# Substitutions in a nanobody against a Hahella anti-sigma factor antagonist

The target was an anti-sigma factor antagonist from an unclassified Hahella.

Target sequence: MNITEYSCNDYLVIALDGTFDANAVQHCREQLEESALNHVGGVAFDLSDVSFMDSSGIGALVFIYKQLHANRRQMALVGLQGQPQRLATLLRIDRTILSFDTMKSFIALQQPVQEQRA

Starting nanobody, numbered sequentially along the chain: QVQLQESGGGLVQAGGSLRLSCAASGGTSSINDMGWFRQAPGKEREFVAASNWEYGVTYYADSVRGRFTISRDNAKNTVYLEMNSLKPEDTAVYYCAADRGGPIAPRPRSGEIFWGQGTQVTVSS

This is the structural model for those sequences.
Amino acid sequence: MNITEYSCNDYLVIALDGTFDANAVQHCREQLEESALNHVGGVAFDLSDVSFMDSSGIGALVFIYKQLHANRRQMALVGLQGQPQRLATLLRIDRTILSFDTMKSFIALQQPVQEQRA
Amino acid sequence: QVQLQESGGGLVQAGGSLRLSCAASGGTSSINDMGWFRQAPGKEREFVAASNWEYGVTYYADSVRGRFTISRDNAKNTVYLEMNSLKPEDTAVYYCAADRGGPIAPRPRSGEIFWGQGTQVTVSS
């Protein structure tokens, strides 16, 4: 699984590519937590290139969500589709964590006043 | 068919600044994202920065955040990249990219991406 990090306005975007299962979590958990928890603004996970996800992957996301939420920081999931979306719906993760179908829909809601310098 | 023309590349000393521009022509009314990728010798092409016209969102690769600034002139369909505090690691061919389908960060995911020919940026120590 590959990880790409970039900014979108004040959000840190963490894009995952591949399978997000127990093996992937074992190898990337420290990086994901360090990046997400040390960032000052909101965090979005771009999951549009994640082909498979299991309960370990969900657990990693939920752990980060709880830490961010405890510090009043926002988290979003973007681009869930296929098996990962079905799993997230089954476990009601998409009811707890803000979810957007695409990066386009995510950036549409970040528009205007809250993102601007007067 | 969209055509992209880059300019502004060159040789600069470390710590210096450079400004790239990319003008789009031909069928530009439906372009949503414009931005920059770069490719150093022996490396894969990587995302640098992008701007979304419709929503005014800017994107930056982590390696350039705080040093590079993307801006645009919508009347001219032109995007600019101000590159400050340049490092030898920024040496690469910089490619302009435009996409009709959606965000190009961190890589294009639609089938309607267009590329420029590239401009060389060389940062000497």
């Amino acid at each position: 699984m590959n990880i790409t990090e970039y900014s979108c306005n004040d959000y840190l975007v963490i894009a995952l590519d591949g399978t997000f299962d127990a093996n992937a979590v074992q190898h990337c958990r420290e990086q994901l937590e360090e990046s997400a928890l040390n960032h000052v603004g909101g965090v979005a996970f771009d999951l549009s290139d994640v082909s498979f996800m299991d309960s370990s992957g969900i657990g990693a996301l939920v752990f980060i969500y709880k830490q961010l939420h405890a510090n009043r920081r926002q988290m979003a999931l973007v681009g869930l589709q296929g098996q990962p979306q079905r799993l997230a719906t089954l476990l009601r993760i998409d009811r707890t964590i803000l979810s957007f179908d695409t990066m386009k829909s995510f950036i549409a809601l970040q528009q205007p006043v809250q993102e601007q310098r007067a | 068919q969209v055509q992209l023309q880059e300019s502004g590349g060159g040789l600069v000393q470390a710590g210096g600044s450079l400004r790239l521009s990319c003008a789009a022509s031909g069928g530009t009314s439906s372009i949503n994202d414009m931005g920059w990728f770069r490719q150093a010798p022996g490396k894969e092409r990587e995302f640098v920065a992008a701007s979304n016209w419709e929503y005014g969102v800017t994107y930056y690769a982590d390696s350039v955040r705080g040093r590079f600034t993307i801006s645009r002139d919508n009347a001219k369909n032109t995007v600019y990249l101000e590159m400050n505090s340049l490092k030898p690691e920024d040496t690469a061919v910089y490619y302009c990219a435009a996409d009709r389908g959606g965000p190009i960060a961190p890589r294009p995911r639609s089938g309607e991406i267009f590329w420029g020919q590239g401009t060389q940026v060389t940062v000497s120590s």

All structures and binding outcomes here were computational predictions, and none was measured.

## N52→Y/P106→R

In the starting binder, N52 of CDR2 rested against the target's helical I107, and P106 of CDR3 lay on target strand residues T4 and Y6. Predicted affinity fell sharply. No reliable binding pose emerged, so contacts could not explain the loss, though either larger side chain may have crowded the interface.

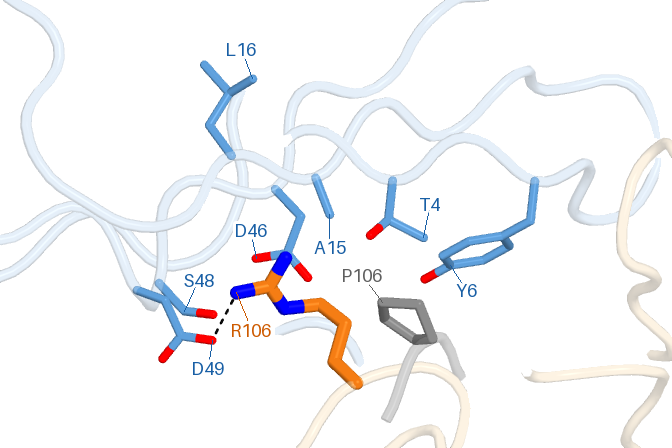
P106→R near target T4, Y6 and D46, with the old side chain gray, the new one orange and target residues blue. Each close-up shows one of several predicted models, with close polar atoms joined by dashes; the description keeps to bonds found in a majority of the models.

## I104→L/P106→A

Both substitutions fell in CDR3, where I104 had no consistent partner and P106 touched target T4 and Y6. The mutant was predicted to bind far more weakly and could not be placed with confidence. Alanine is too small to crowd much, so the loss of proline's backbone rigidity was a possible cause, although L104 may have contributed.

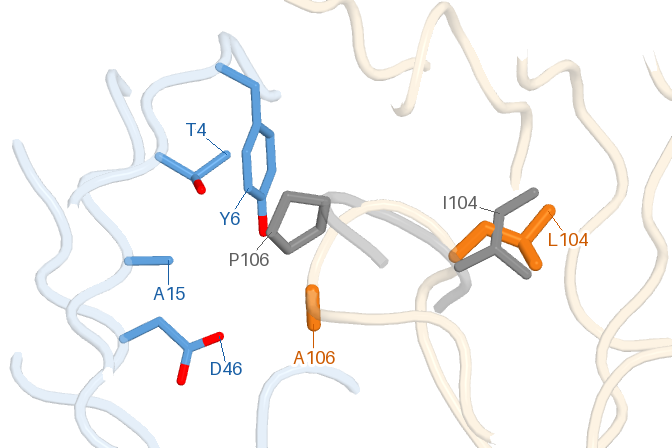
I104→L/P106→A with target T4, Y6, A15 and D46.

## N32→Y/N52→S

The binder's N32, in CDR1, only grazed target K104, while its N52 leaned on target I107. The modelled interaction got weaker. Y32 now lay against the target lysine, but S52 made no lasting contact. The added packing may not have repaid what the shorter serine gave up.

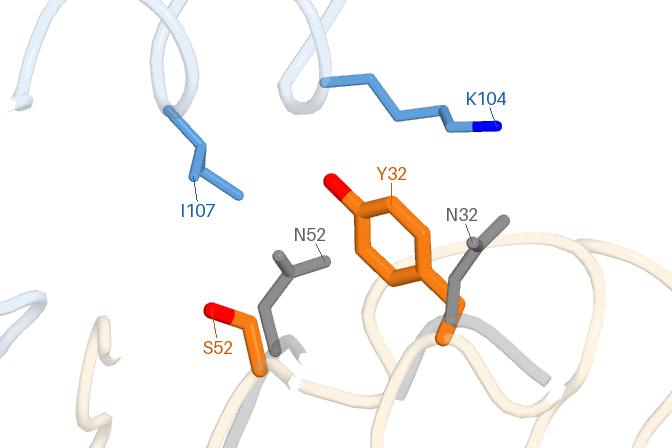
N32→Y/N52→S beside target K104 and I107.

## V57→N/R109→L

V57 in CDR2 touched target N9 and I107, and R109 in CDR3 formed salt bridges with target D46 and D49. The result was a large predicted loss, leaving the starting nanobody as the working design. No dependable pose was found. Leucine cannot pair with aspartates, and asparagine is a polar neighbour for isoleucine, so either substitution could have hurt.

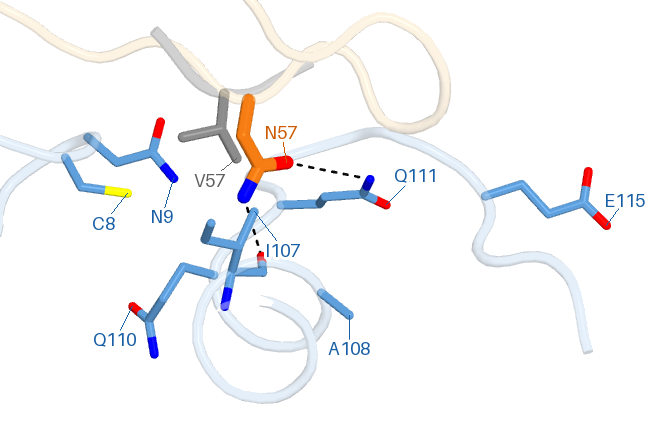
V57→N among target C8, N9, I107 and Q110.

## Y59→W/R109→K

Y59 in CDR2 sat against target Y6 and C8, while the binder's R109 paired with target D46 and D49. This mutant was predicted to bind more tightly and became the working design.

W59 kept the tyrosine's partners and also reached target V13, M103 and I107. K109 retained the salt bridge to target D49 and traded D46 for a hydrogen bond to S48. Elsewhere, binder F47 met target Y6, and binder P103 met target K104 and I107, while the binder's Y60, A105 and P106 gave up some contacts. Broader hydrophobic burial or a better fit of lysine could have explained the gain, but the two were not separated.

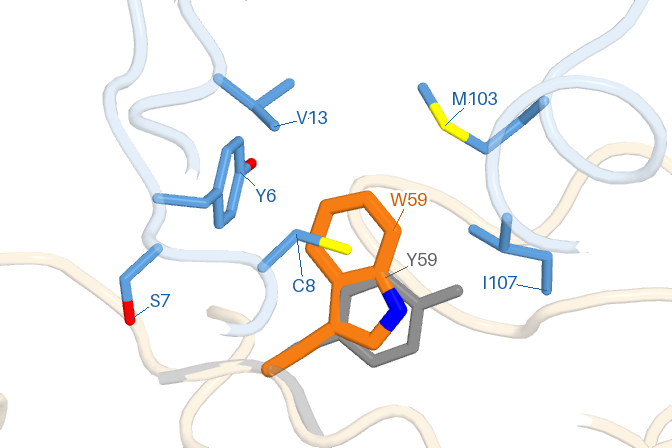
Y59→W with target Y6, C8, V13, M103 and I107.

## Y55→L/G101→F

Y55 in CDR2 covered target I107 and A108, and G101 in CDR3 lay at the edge of target K104. The mutant was far inferior by the score, with no trustworthy pose. Leucine may have replaced the flat ring poorly, or phenylalanine may have strained a loop that relied on glycine's flexibility.

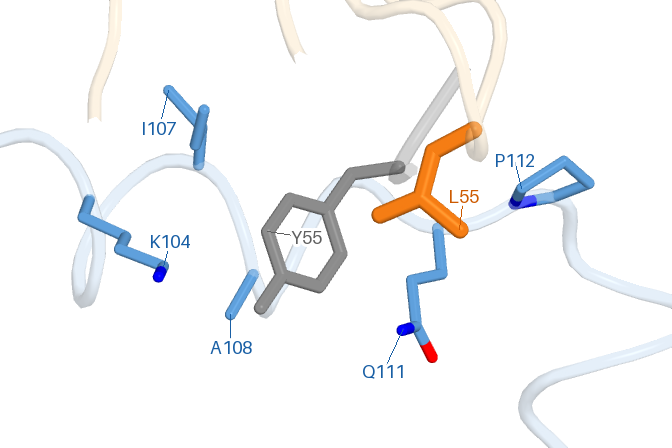
Y55→L, laid onto the working design's pose, near target K104, I107 and A108.

## W59→Y/P106→R

The binder's W59 spanned target Y6, C8, V13, M103 and I107. Its P106 touched target Y6 and M103, with a backbone hydrogen bond to the former. Predicted affinity dropped steeply, and the binding mode was unresolved. Since Y59 had supported an interface in the starting design, arginine in place of proline was the likelier culprit.

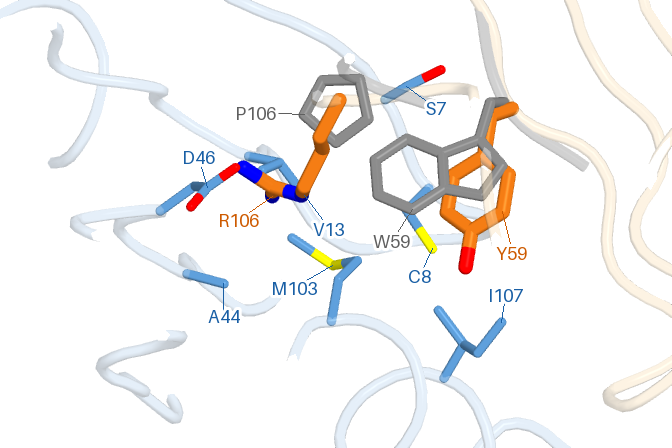
W59→Y/P106→R, overlaid on the working design's pose, with target C8, V13, D46 and M103.

## G56→T/K109→N

G56 in CDR2 just brushed target N9, while the binder's K109 bonded to target S48 and D49. The modelled interaction became much weaker, and no convincing complex formed. Asparagine removed the charge needed for a salt bridge, and branched threonine may also have distorted CDR2.

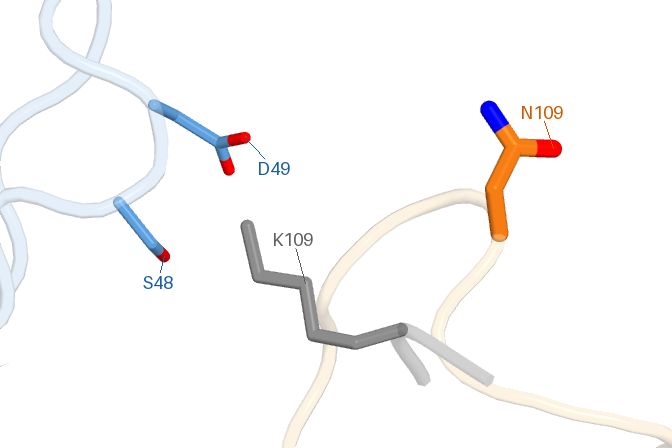
K109→N, placed on the working design's pose, beside target S48 and D49.

## V57→T/T58→H

In CDR2, V57 touched target I107 and Q110, and T58 held target N9 through backbone and side-chain hydrogen bonds. A large predicted loss followed.

T57 lay against target C8, N9 and I107. H58 kept the backbone bonds but lost the side-chain one, and binder P103 left target I107. These modest shifts did not readily explain so large a drop, although the bulkier histidine may have fitted poorly where the two backbones met.

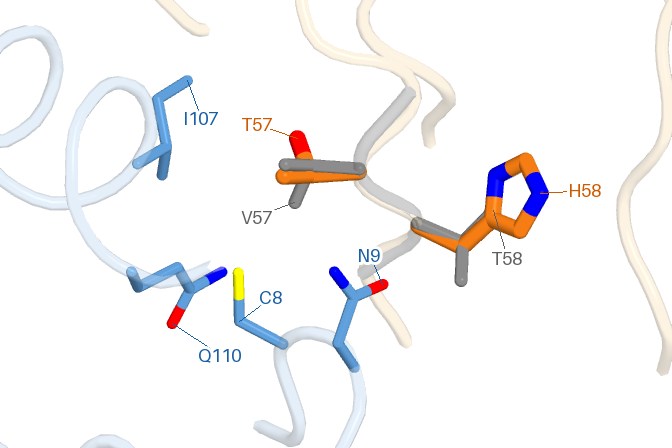
V57→T/T58→H with target C8, N9, I107 and Q110.

## E54→Q/P106→K

E54 in CDR2 made only glancing contact with target K104, and the binder's P106 sat on target Y6 and M103. Binding was predicted to be far weaker, with no clear pose. The mutant had lost both the proline ring and a negative charge near a target lysine, and either could have mattered.

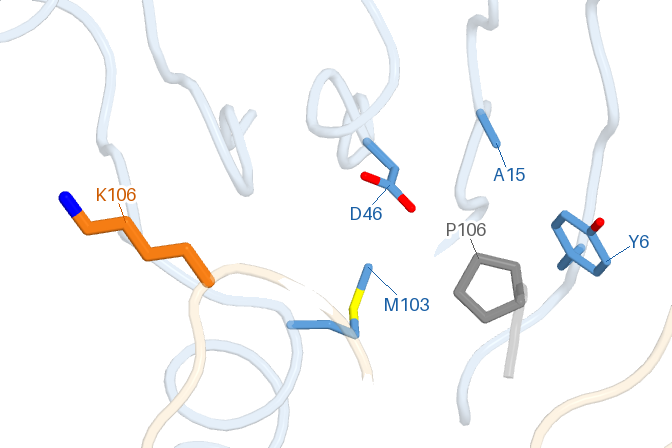
P106→K, superimposed on the working design's pose, near target Y6, A15, D46 and M103.

## Y55→F/T58→N

The binder's Y55 lay on target I107 and A108, and its T58 was hydrogen-bonded to target N9. By the score, the mutant was greatly inferior, and its placement was uncertain. Phenylalanine kept the ring, which suggested that the tyrosine hydroxyl or threonine's strand-favoring branched shape was important.

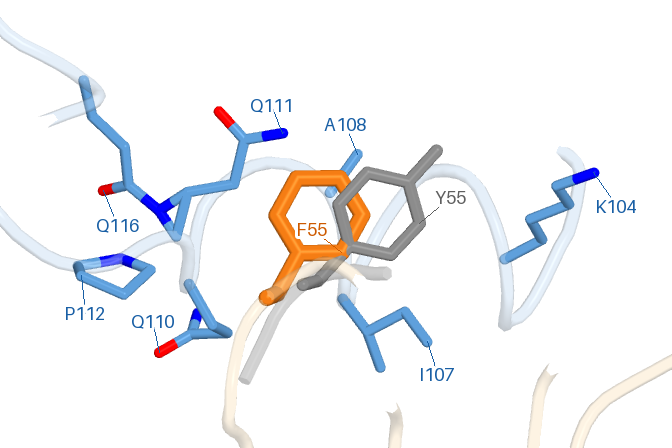
Y55→F, laid onto the working design's pose, with target K104, I107, A108 and Q111.

## P106→L/K109→V

In CDR3, P106 engaged target Y6 and M103, and K109 engaged target S48 and D49. Predicted affinity fell. The nanobody adopted a different pose, with L106 against target L87 and L90 and V109 lacking a stable partner. A more hydrophobic loop, deprived of a charged anchor, may have favored another patch.

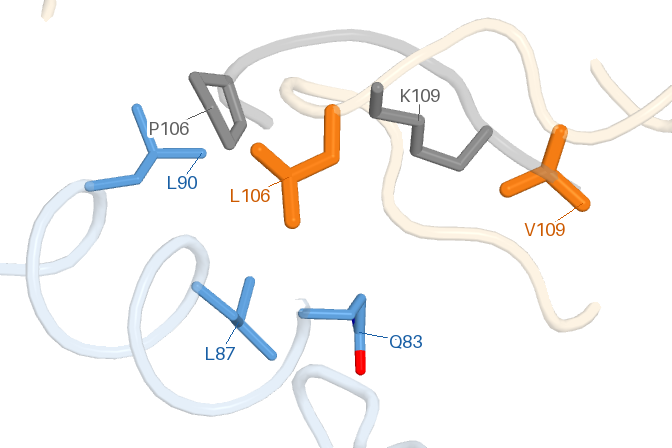
P106→L/K109→V near target Q83, L87 and L90, with the old binder laid onto the new pose.

## V57→A/W59→Y

The binder's V57 contacted target I107 and Q110, and its W59 covered target Y6, C8, V13, M103 and I107. The modelled interaction got stronger, and this mutant, still carrying K109, became the working design.

A57 kept target I107, while Y59 kept target Y6, C8 and M103. Target K104 gained a salt bridge from binder E54 and packing from binder Y55, and binder Y60 regained a backbone hydrogen bond to target S7. In exchange, binder F47 left target Y6, binder P103 left target K104, and binder T58 lost its side-chain bond to target N9. The smaller pair may have let CDR2 settle more favorably, though neither substitution could be credited alone.

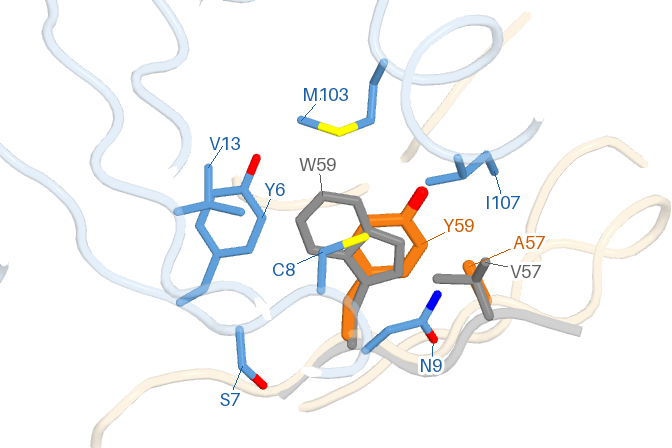
V57→A/W59→Y with target Y6, C8, N9, M103 and I107.

## Y59→F/R107→I

The binder's Y59 rested on target Y6, C8 and M103, and R107 in CDR3 formed salt bridges with target D17 and D49. The mutant was predicted to bind more weakly. F59 still touched target Y6 and C8, with I107 replacing M103, but the binder's new isoleucine found no regular partner. Losing the salt bridges was the likelier cost.

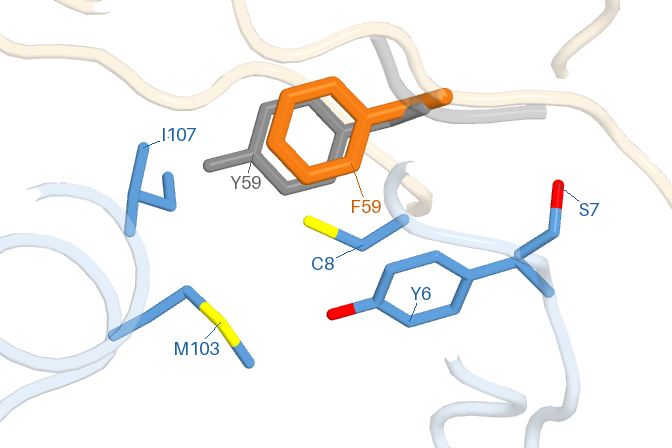
Y59→F beside target Y6, C8, M103 and I107.

## Y59→W/R107→P

The same binder residues were replaced: Y59, on target Y6, C8 and M103, and R107, paired with target D17 and D49. The predicted loss was large, and no credible pose remained. Tryptophan had been accommodated earlier, so suspicion fell on proline, which removed the charge and may have bent CDR3.

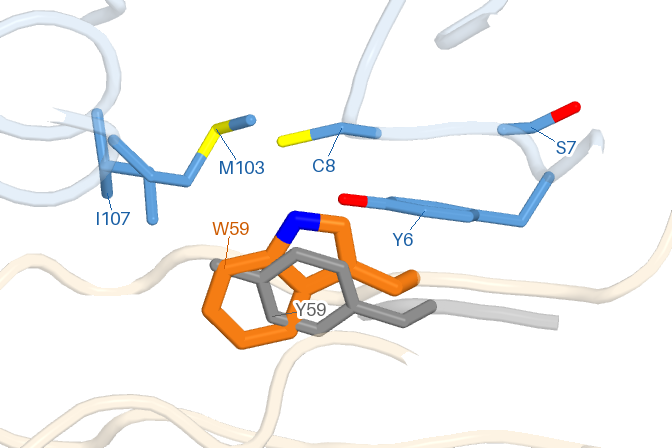
Y59→W near target Y6, S7, C8, M103 and I107.

## T58→S/K109→Q

The binder's T58 made backbone hydrogen bonds with target N9, and its K109 linked target S48 and D49. Predicted affinity fell a long way, and the nanobody had no well-defined position. Neutral glutamine could not preserve the salt bridge, while serine may have supported the extended backbone less well than threonine.

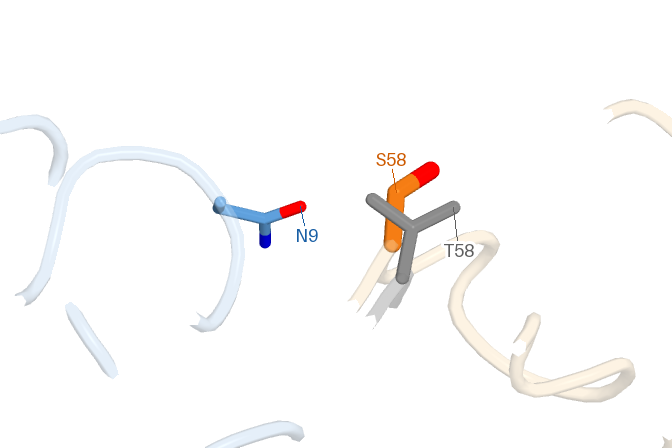
T58→S next to target N9.

## A105→S/K109→R

In CDR3, A105 lay against target Y6, and K109 reached target S48 and D49. The mutant proved far inferior by the score and gave no reliable contacts to inspect. Arginine had formed salt bridges here in the starting design, so a polar serine against the target ring was a plausible cause. A preference for lysine could also have contributed.

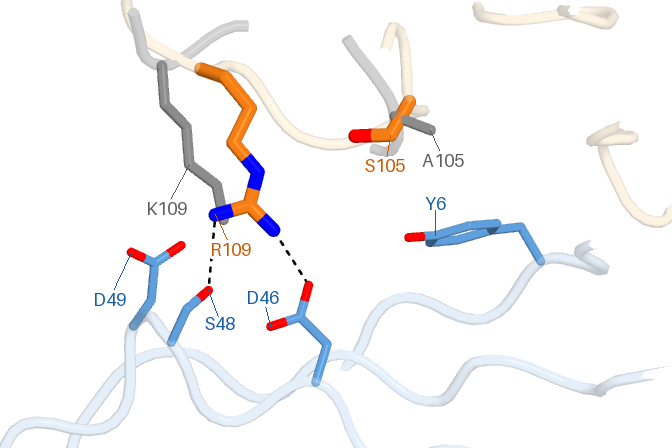
A105→S/K109→R with target Y6, D46, S48 and D49.

## E54→Q/P106→A

The binder's E54 now formed a salt bridge with target K104, and its P106 touched target T4 and Y6. The modelled interaction weakened greatly, without a settled pose. Loss of the charge pair, a looser CDR3, or both may have been responsible.

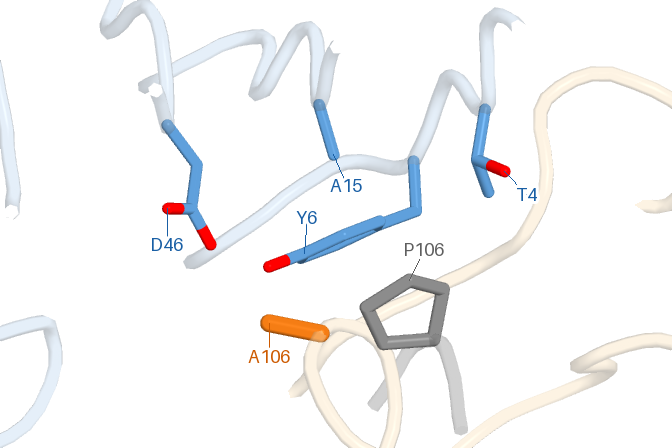
P106→A near target T4, Y6, A15 and D46.

## The best design and what the target favored

The best design came from the V57→A/W59→Y mutant. With position 59 back to tyrosine, it differed from the start only by V57→A/R109→K, yet it was predicted to bind far more tightly, through a confidently modelled interface.

Final sequence: QVQLQESGGGLVQAGGSLRLSCAASGGTSSINDMGWFRQAPGKEREFVAASNWEYGATYYADSVRGRFTISRDNAKNTVYLEMNSLKPEDTAVYYCAADRGGPIAPRPKSGEIFWGQGTQVTVSS

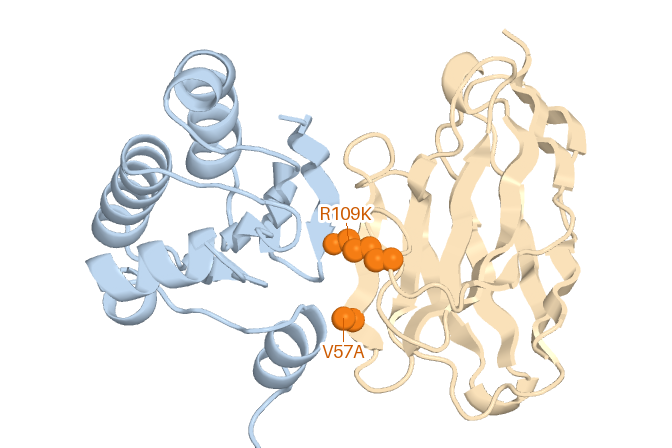
The final complex, with the target pale blue, the binder pale orange and the side chains changed by V57→A/R109→K as orange spheres.

Because substitutions came in pairs, preferences at single positions remained inferences. The predictions favored backbone pairing of binder T58 and Y60 with target N9 and S7, supported by an aromatic residue at binder position 59 over target Y6, C8 and M103. Against the target helix around I107, they favored the binder's N52, Y55 and a small nonpolar residue at 57, with acidic E54 facing target K104.

In CDR3, the predictions favored compact A105 and rigid P106 on target Y6, followed by positive charges: R107 for target D17 and D49, and K109 for target S48 and D49.

The changes to avoid were removing either positive charge or replacing the binder's N52, E54, Y55, T58 or P106, since every mutant that did so showed a predicted loss. Added bulk was no sure route to improvement either, as the binder's A57 with Y59 was superior by the score to V57 with W59.